Engineer: The target is a cell wall-associated NlpC family hydrolase from Nonomuraea, possibly a single domain of it.
Target sequence: MVRPDSGKPSTVGPGSGRPSKDRTRPGPPPSDGARPGTPPSPSKATPKKRSSDHSPGRKRTTRTRGDLAATAAIARLGTPFSWGGGNPAGPSRGIGRGAGTVGFDCSGLTLYAWSRAGVKLGHYTGTQFRQGKRVRLSDLRRGDLVFFGGGTGDPTHVGLYLGNGIMIHAPKTGDVVKKTDFLDSTYYRPRYRGAVRPG
Starting binder: MNGYYEELYTEKGKKVAQEIYKIAKKEYEKYLAGEYSSKKEMKNKVLKLAMKLKPKLNVTKAAFIHLILTMIQVAIGELEEQ

The two are predicted to dock like this:
Amino acid sequence: MVRPDSGKPSTVGPGSGRPSKDRTRPGPPPSDGARPGTPPSPSKATPKKRSSDHSPGRKRTTRTRGDLAATAAIARLGTPFSWGGGNPAGPSRGIGRGAGTVGFDCSGLTLYAWSRAGVKLGHYTGTQFRQGKRVRLSDLRRGDLVFFGGGTGDPTHVGLYLGNGIMIHAPKTGDVVKKTDFLDSTYYRPRYRGAVRPG
Amino acid sequence: MNGYYEELYTEKGKKVAQEIYKIAKKEYEKYLAGEYSSKKEMKNKVLKLAMKLKPKLNVTKAAFIHLILTMIQVAIGELEEQ
């Protein structure tokens, strides 16, 4: 049962940071952040995140494919979740119970986003988990795919990394494409399965 | 003319995807009822059953397998949300 963890603590709320519990009902993922895990002990630490895509206040003149994918995904914040939804052109009607909803499932959002960067992904988290270079947590870069769940089998969820422990993803029926701090999430952090850079 | 992801979006592809989804849903319900020893065994049965539908689409075997895996993921995800 991969059900979302609705047993979340009631509290909260506010602390605000944790929207997580954000009312949006998180199924599985509430959202919350986890602790940032430990960072890798970096061999360096430094700039894993490519400084350039982190220069606020300065216009960027060069984009990686991951930046293009992230921009495309962000343009879809608020789009409903729909099982089976999503294609390279945008949100679409799903399958099964999703047939009544134009939207994305988790891997449909990521495939849409990366198609805008010229990379074709399969519409299945297990396929996406193998479609690119494996990336260590300490080396995550905007656009990388981050995977969760499934035990030792194929992952059951995927999001697209935006930086600073945040992903954008389509979480579950009844919810919308949203940002979630997965490193500070008591739900996502322990279910993390690694990351892939498609392009 | 299109990769395997695009087959889901044609009318013929959507009909075949819905047939695969129904097979996956039925077999997953059997798994929940204890008729399979593992999810892997149930998924293999779905693959075997749904592969009989491949002649309805002109795609490679690899592309058709990805469609089946997608429909299995949809069916399992949907049922587990209930």
């Amino acid at each position: 049962m991969v059900r979302p963890d609705s047993g979340k603590p009631s509290t909260v709320g506010p602390g605000s940071g944790r929207p997580s519990k954000d009312r949006t009902r998180p199924g599985p993922p509430p959202s919350d952040g986890a602790r940032p895990g430990t960072p890798p002990s970096p061999s360096k630490a430094t700039p894993k995140k490519r400084s350039s895509d982190h220069s606020p206040g300065r216009k960027r003149t060069t984009r990686t494919r991951g930046d293009l994918a992230a921009t495309a995904a962000i343009a879809r914040l608020g789009t409903p979740f729909s099982w089976g939804g999503g294609n390279p052109a945008g949100p679409s009607r799903g399958i099964g119970r999703g047939a009544g909803t134009v939207g994305f499932d988790c891997s449909g959002l990521t495939l849409y986003a990366w198609s805008r960067a010229g990379v074709k992904l399969g519409h299945y988290t297990g396929t996406q988990f193998r479609q690119g270079k494996r990336v260590r947590l300490s080396d995550l870069r905007r656009g990388d795919l981050v995977f969760f769940g499934g035990g030792t089998g194929d992952p059951t969820h995927v999001g697209l990394y935006l930086g600073n422990g945040i992903m954008i993803h389509a979480p579950k029926t009844g919810d919308v494409v949203k940002k979630t701090d997965f490193l500070d999430s008591t739900y996502y952090r322990p279910r993390y399965r690694g990351a892939v850079r498609p392009g | 003319m299109n990769g395997y992801y695009e087959e889901l979006y044609t009318e013929k592809g959507k009909k075949v995807a819905q047939e695969i989804y129904k097979i996956a849903k039925k077999e997953y319900e059997k798994y929940l009822a204890g008729e399979y020893s593992s999810k892997k065994e149930m998924k293999n049965k779905v693959l075997k059953l749904a592969m009989k539908l491949k002649p309805k689409l002109n795609v490679t075997k690899a592309a058709f397998i990805h469609l089946i895996l997608t429909m299995i993921q949809v069916a399992i995800g949907e049922l587990e949300e209930q």
The structures and binding effects discussed here are all computed; they are plausible, but they are predictions and not measurements.
First mutation: K14Y, in helix 1 of the binder. K14 has no steady contact with the target. How does K14Y look for binding?

Analyst: Promising: binding is predicted to improve, so K14Y is carried forward. Y14 now lies against the target's R93 and I95, and its side chain hydrogen-bonds to the backbone of the target's G94. The likely reason is that an aromatic ring with a hydroxyl can cover I95 and still make a polar contact, whereas lysine brings a positive charge close to R93. The pose also shifts, so some of the gain may come from elsewhere.

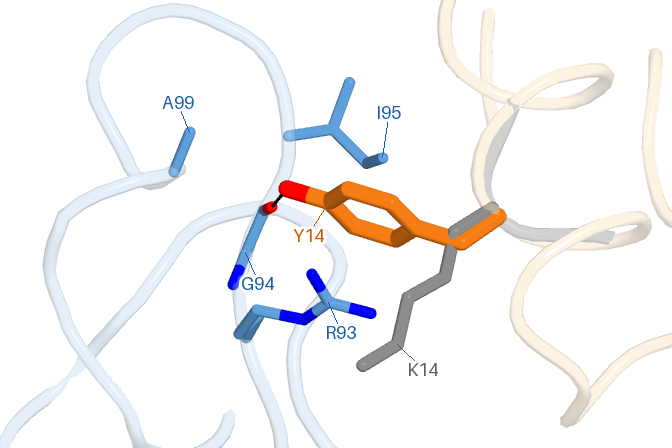
Close-up of K14Y, with the old side chain in gray, the new one in orange and the target's R93, G94, I95 and A99 in blue. Here and below, any dashes link polar atoms that lie close in one sampled model; a bond that most other predictions lack is treated as absent in the text.

Engineer: Next is Y21R, one residue further along the same face of helix 1. Y21 rests on the target's I95 and G96. Explain how Y21R changes binding to the target.

Analyst: It erodes binding, by the prediction, and the running best stays as it was. R21 still touches the target's G96 but no longer I95. Binder residues M1 and E78 also lose their contacts with the target's K120 and G96. A charged side chain probably suits the greasy I95 less well than tyrosine's ring does.

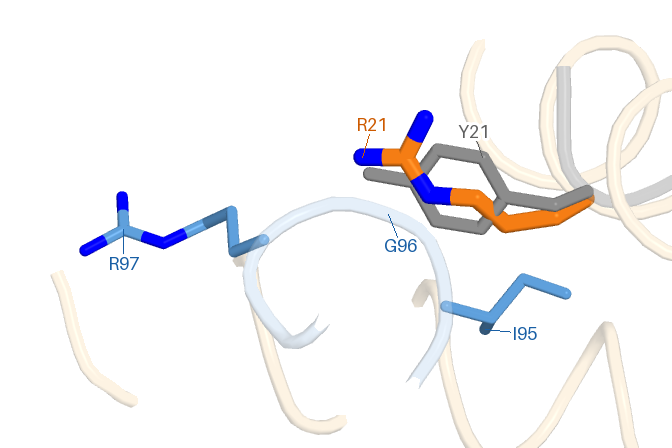
Close-up of Y21R beside the target's I95, G96 and R97.

Engineer: Now four mutations together: H66D + L69I + Q73S + E80A, all in helix 3. In the running best, H66 touches the target's T127 and L69 covers Y124. Q73 contacts T11 and Y124 and hydrogen-bonds to T125, while E80 leans on P19. In which direction does the set push binding?

Analyst: Upward, in the prediction, and all four are carried forward. The contacts hardly explain it. D66 makes only slight contact with the target's K120, I69 and S73 both still meet Y124, and A80 touches nothing steadily. On paper the interface loses contacts, and with four changes at once no single one can take the credit.

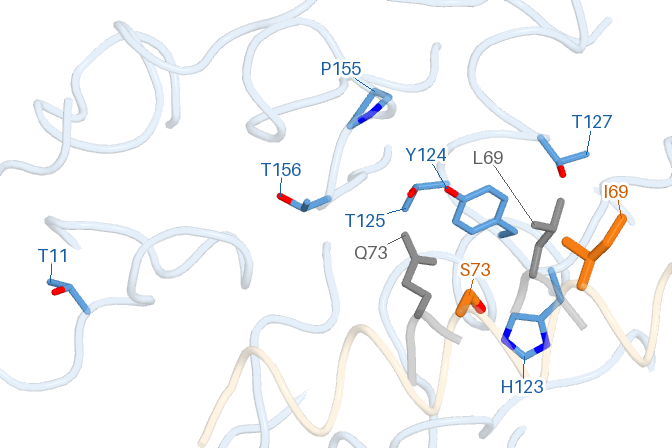
Close-up of Q73S and L69I near the target's T11, H123, Y124, T125, T127, P155 and T156.

Engineer: Take S73Q, which puts glutamine back while keeping the other three. S73 sits against the target's Y124. True or false: the S73Q variant binds the target less tightly than the running best does.

Analyst: True; it is predicted to bind much less tightly, so S73 stays. Q73 still touches the target's Y124, and the binder's Y5 even gains contact with K120. The listed contacts therefore don't account for the drop. One possibility is that the longer side chain crowds this spot and disturbs the pose, which does shift.

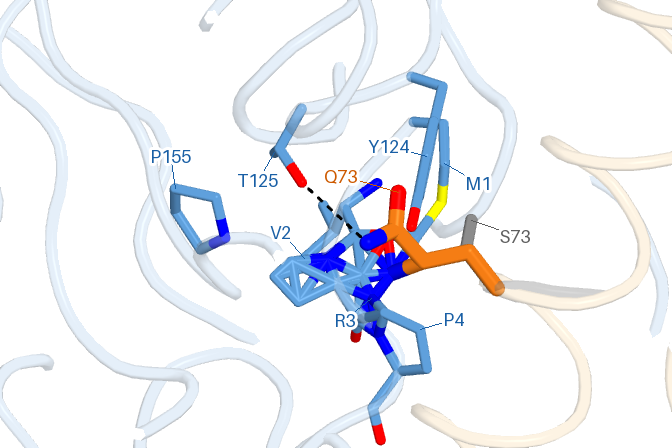
Close-up of S73Q near the target's M1, V2, R3, P4, Y124, T125 and P155.

Engineer: Same position, but greasy: S73L. How does it look for binding?

Analyst: Poor; binding is predicted to deteriorate badly, and S73 is kept. L73 also reaches the target's Y124, but the binder's T70 loses its contact with H123. Glutamine and leucine differ in polarity yet are both larger than serine, so size is the likelier problem.

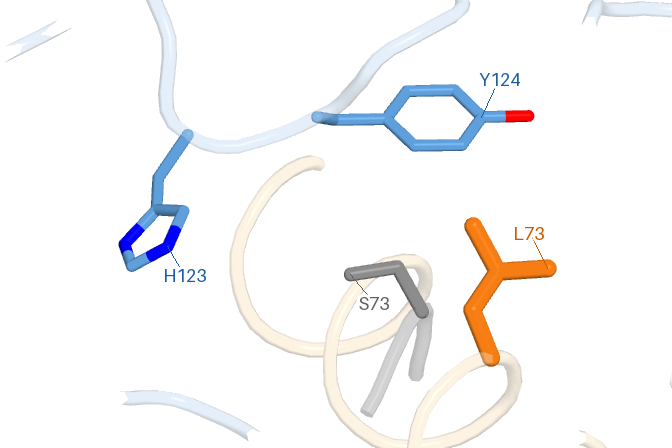
Close-up of S73L beside the target's H123 and Y124.

Engineer: Another group: Y4W + Y9W + Y14N + K43L. Y4, in the N-terminal loop, touches the target's K120, and Y9, also in a loop, covers N87 and P88. Y14 has the R93, I95 and G94 contacts from before. K43, in helix 2, just grazes Y124. Explain how the group changes binding to the target.

Analyst: It strongly erodes binding, as modelled, and none of it is kept. W9 still covers the target's N87 and P88, but W4 and L43 have no steady contact. N14 hydrogen-bonds to R93 and loses both I95 and the bond to G94's backbone. Asparagine's small polar side chain probably can't replace the tyrosine ring, though the four changes can't be separated.

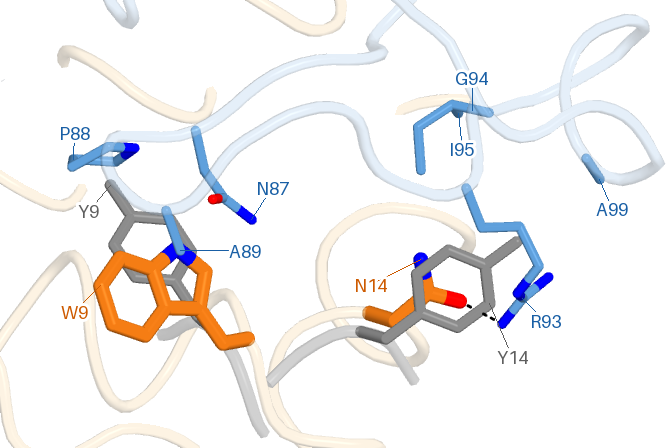
Close-up of Y9W and Y14N near the target's N87, P88, A89, R93, G94, I95 and A99.

Engineer: Then Y9I + V74R + E78L + E81A. Y9 covers the target's N87 and P88. In helix 3, V74 touches W83 and I95. E78 lies along W83 and R97 and bonds to R97's backbone, while E81 hydrogen-bonds to W83 and T173. In which direction does this push binding?

Analyst: Downward, and by a large margin in the prediction; the running best is unchanged. The model does not settle on a reliable placement for this variant, so there are no new contacts to read. The set removes two acids near the target's R97 and puts a positive charge where valine met W83 and I95. Either could hurt, but which one matters is unknown.

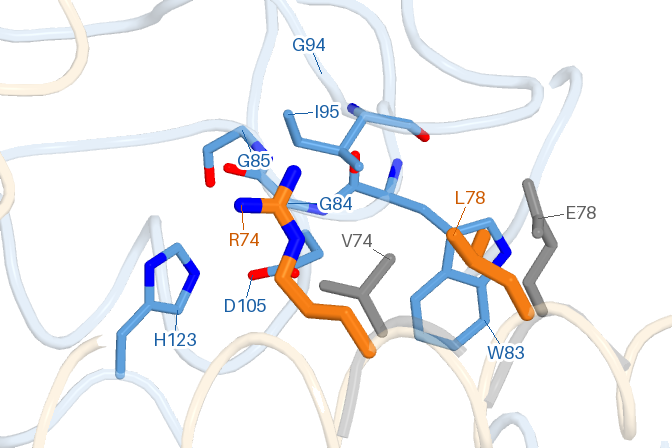
Close-up of V74R and E78L near the target's W83, G84, G85, G94, I95, D105 and H123.

Engineer: Back to a single change: I69L, in helix 3. I69 rests on the target's Y124. True or false: the I69L variant binds the target less tightly than the running best does.

Analyst: False; it is predicted to bind more tightly, and I69L is carried forward. L69 keeps the contact with the target's Y124. Around it, D66 now touches G122 and hydrogen-bonds to the backbone of H123 and Y124, while T70 gives up its bond to H123's backbone. Leucine's different branching may let the helix settle so that D66 can reach those partners.

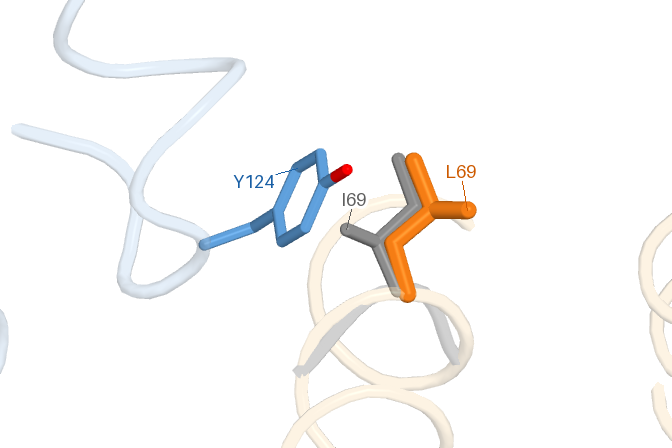
Close-up of I69L against the target's Y124.

Engineer: Y9 again, this time alone: Y9N. It still covers the target's N87 and P88. How does Y9N look for binding?

Analyst: Poor; the predicted loss is large, and Y9 stays. N9 hydrogen-bonds to the target's N87 but no longer covers P88. The binder's Y5 moves onto N87, P88 and L111, yet D66 and T70 both lose their bonds to Y124's backbone. A small polar side chain likely can't cover the proline as an aromatic ring does.

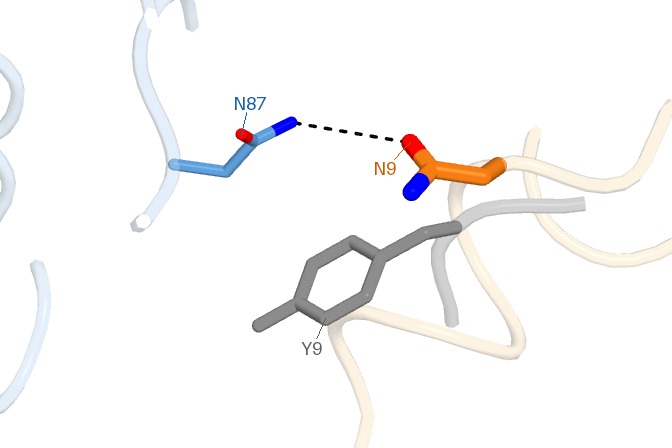
Close-up of Y9N beside the target's N87.

Engineer: E6M, in the N-terminal loop. E6 forms a salt bridge with the target's K120. Explain how E6M changes binding to the target.

Analyst: It leaves predicted binding about as it is, so E6 remains. M6 has no steady contact, and the salt bridge is gone. That pairing probably contributes little to the predicted binding.

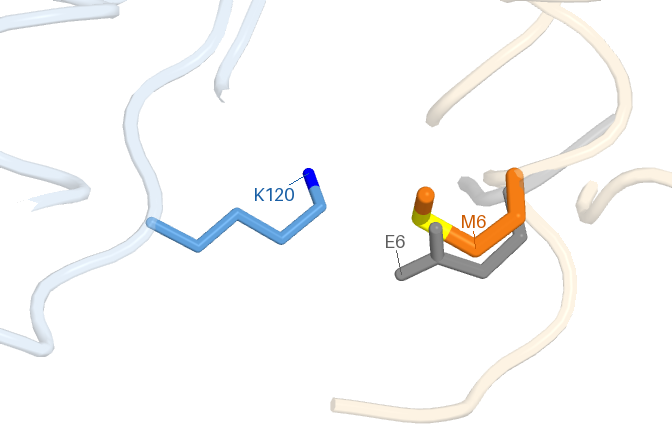
Close-up of E6M beside the target's K120.

Engineer: Four more together: Q18N + D66I + M71F + G77L. Q18, in helix 1, only skims the target's I95. In helix 3, D66 touches G122 and hydrogen-bonds to T127 and to the backbone of H123 and Y124. M71 covers I95, and G77 comes close to W83. In which direction does the set push binding?

Analyst: Downward, and far, according to the prediction; nothing is carried forward. Again the modelled placement is too uncertain to give new contacts. Isoleucine cannot make D66's side-chain hydrogen bonds, which is a plausible part of the loss, but the other three changes may share it.

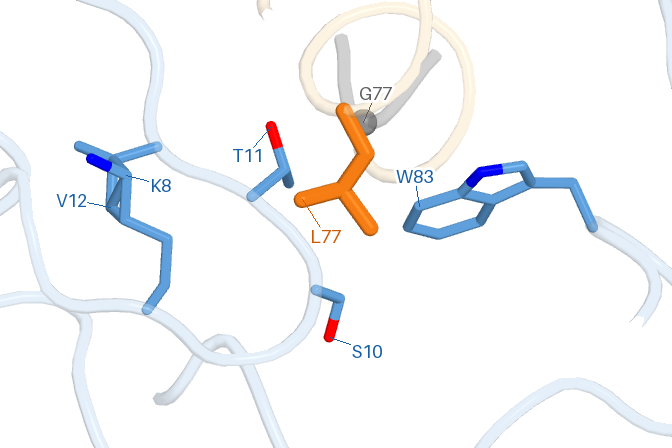
Close-up of G77L near the target's K8, S10, T11, V12 and W83.

Engineer: D66P + I76A + E78Y + Q82I, then. D66 and E78 have the contacts already described, I76 has none that is steady, and Q82, near the C-terminus, lightly touches the target's R97. True or false: this variant binds the target less tightly than the running best does.

Analyst: True; it is predicted to bind far less tightly, and the running best holds. P66 touches the target's G122 and T127 but makes none of the aspartate's hydrogen bonds. Y78 keeps R97 and loses W83. E81 gains a salt bridge with R97 but drops its bond to W83, and S73 leaves Y124. Losing the acid at 66 is a likely contributor, though not an isolated one.

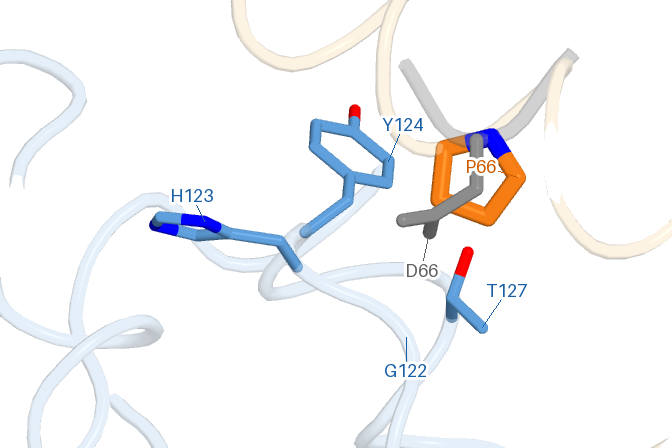
Close-up of D66P near the target's G122, H123, Y124 and T127.

Engineer: Y31F, further down helix 1. Y31 has no steady contact with the target. How does it look for binding?

Analyst: Unremarkable, with predicted binding about unchanged, so Y31 stays. F31 has no steady contact either. Removing one hydroxyl away from the interface would be expected to matter little.

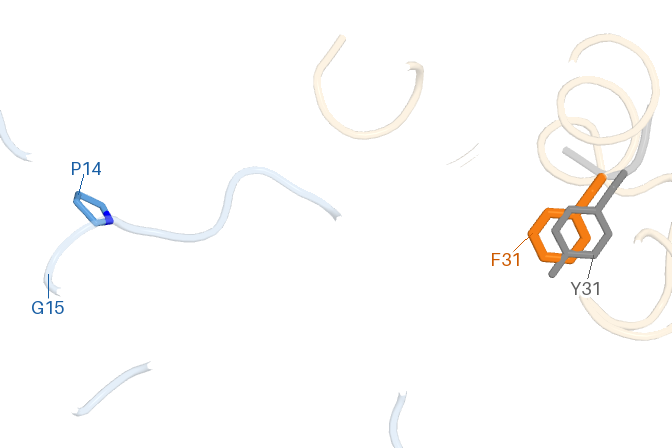
Close-up of Y31F near the target's P14 and G15.

Engineer: A17R, also in helix 1. A17 only brushes the target's I95. Explain how A17R changes binding to the target.

Analyst: It leaves binding roughly as is, by the prediction, and A17 is retained. R17 makes fuller contact with the target's I95, but contact between a charged side chain and a greasy one may add little.

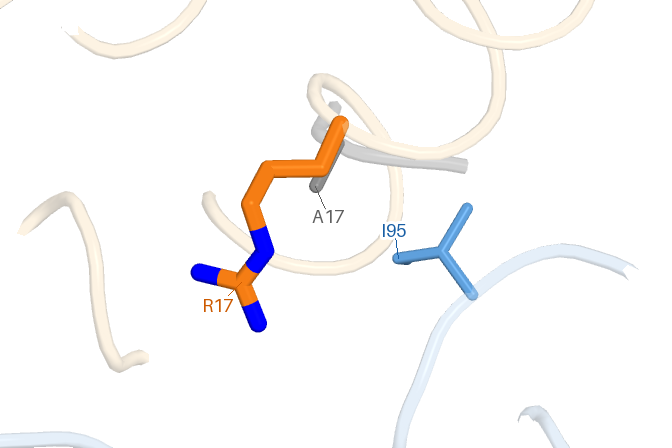
Close-up of A17R beside the target's I95.

Engineer: And D66L, by itself. D66 still touches the target's G122 and bonds to T127 and to the backbone of H123 and Y124. In which direction does D66L push binding?

Analyst: Downward, with a large predicted loss; D66 is kept. L66 still touches the target's G122 and T127, but all of the aspartate's hydrogen bonds are gone. T70 switches its bond from Y124's backbone to H123's. Since contact survives and the hydrogen bonds don't, the lost polarity is the likely cause.

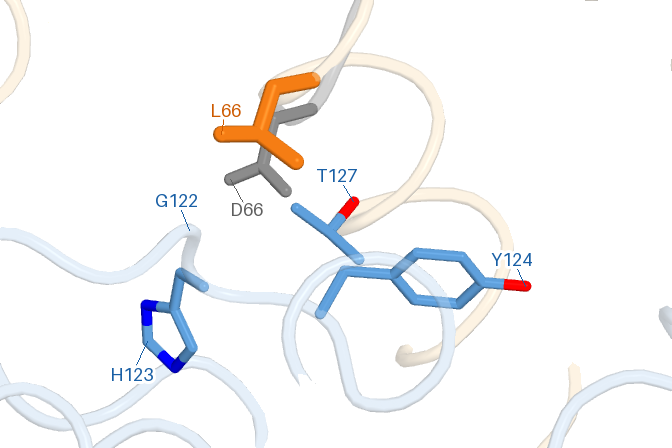
Close-up of D66L near the target's G122, H123, Y124 and T127.

Engineer: Which design is the overall best?

Analyst: The one that arrived with I69L. Against the start it carries K14Y, H66D, Q73S and E80A, with L69 back to the original leucine. It is predicted to bind far better than the start.
Final binder: MNGYYEELYTEKGYKVAQEIYKIAKKEYEKYLAGEYSSKKEMKNKVLKLAMKLKPKLNVTKAAFIDLILTMISVAIGELAEQ

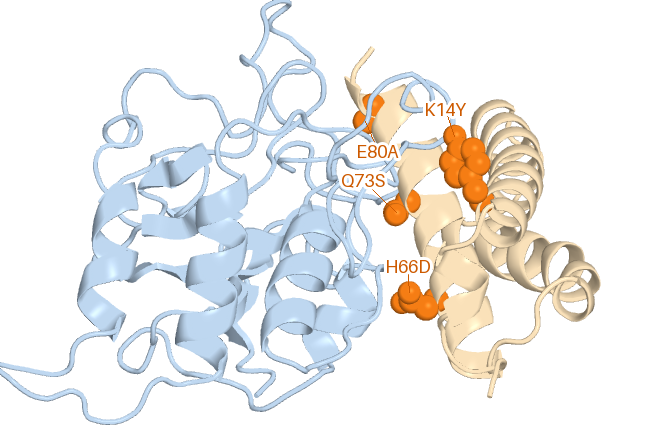
The whole final complex, with the target in pale blue, the binder in pale orange and the side chains that differ from the start as orange spheres.

Engineer: So what does this target want from a binder?

Analyst: The predictions favor aromatic side chains along the target's loops. Y14 and Y21 cover the stretch from R93 to G96, and Y9 covers N87 and P88. Arginine at 21 and asparagine at 9 each lose ground alone; asparagine at 14 was tried only within a losing group.

Facing the target's G122 to T127, position 66 favors an acid that can hydrogen-bond to exposed backbone. Leucine there fails alone, and isoleucine and proline fail in company. Nearby, position 69 favors leucine over isoleucine against Y124, and position 73 favors small serine over glutamine or leucine.

At the target's W83, R97 and T173, the final design uses V74, E78 and E81. Every set that altered E78 is predicted to do much worse, including the one that also changed V74 and E81, but none of these was tested alone, so keeping them is the cautious choice. The salt bridge from E6 to K120 looks dispensable, and positions 17 and 31 tolerate the changes tried.

What to avoid, then, is bulk at 73, a greasy side chain at 66, and trading the tyrosines at 9 or 21 for the polar or charged residues tried there. Touching the target is not enough: several losing variants keep their local contact, so the chemistry and fit of that contact seem to matter too.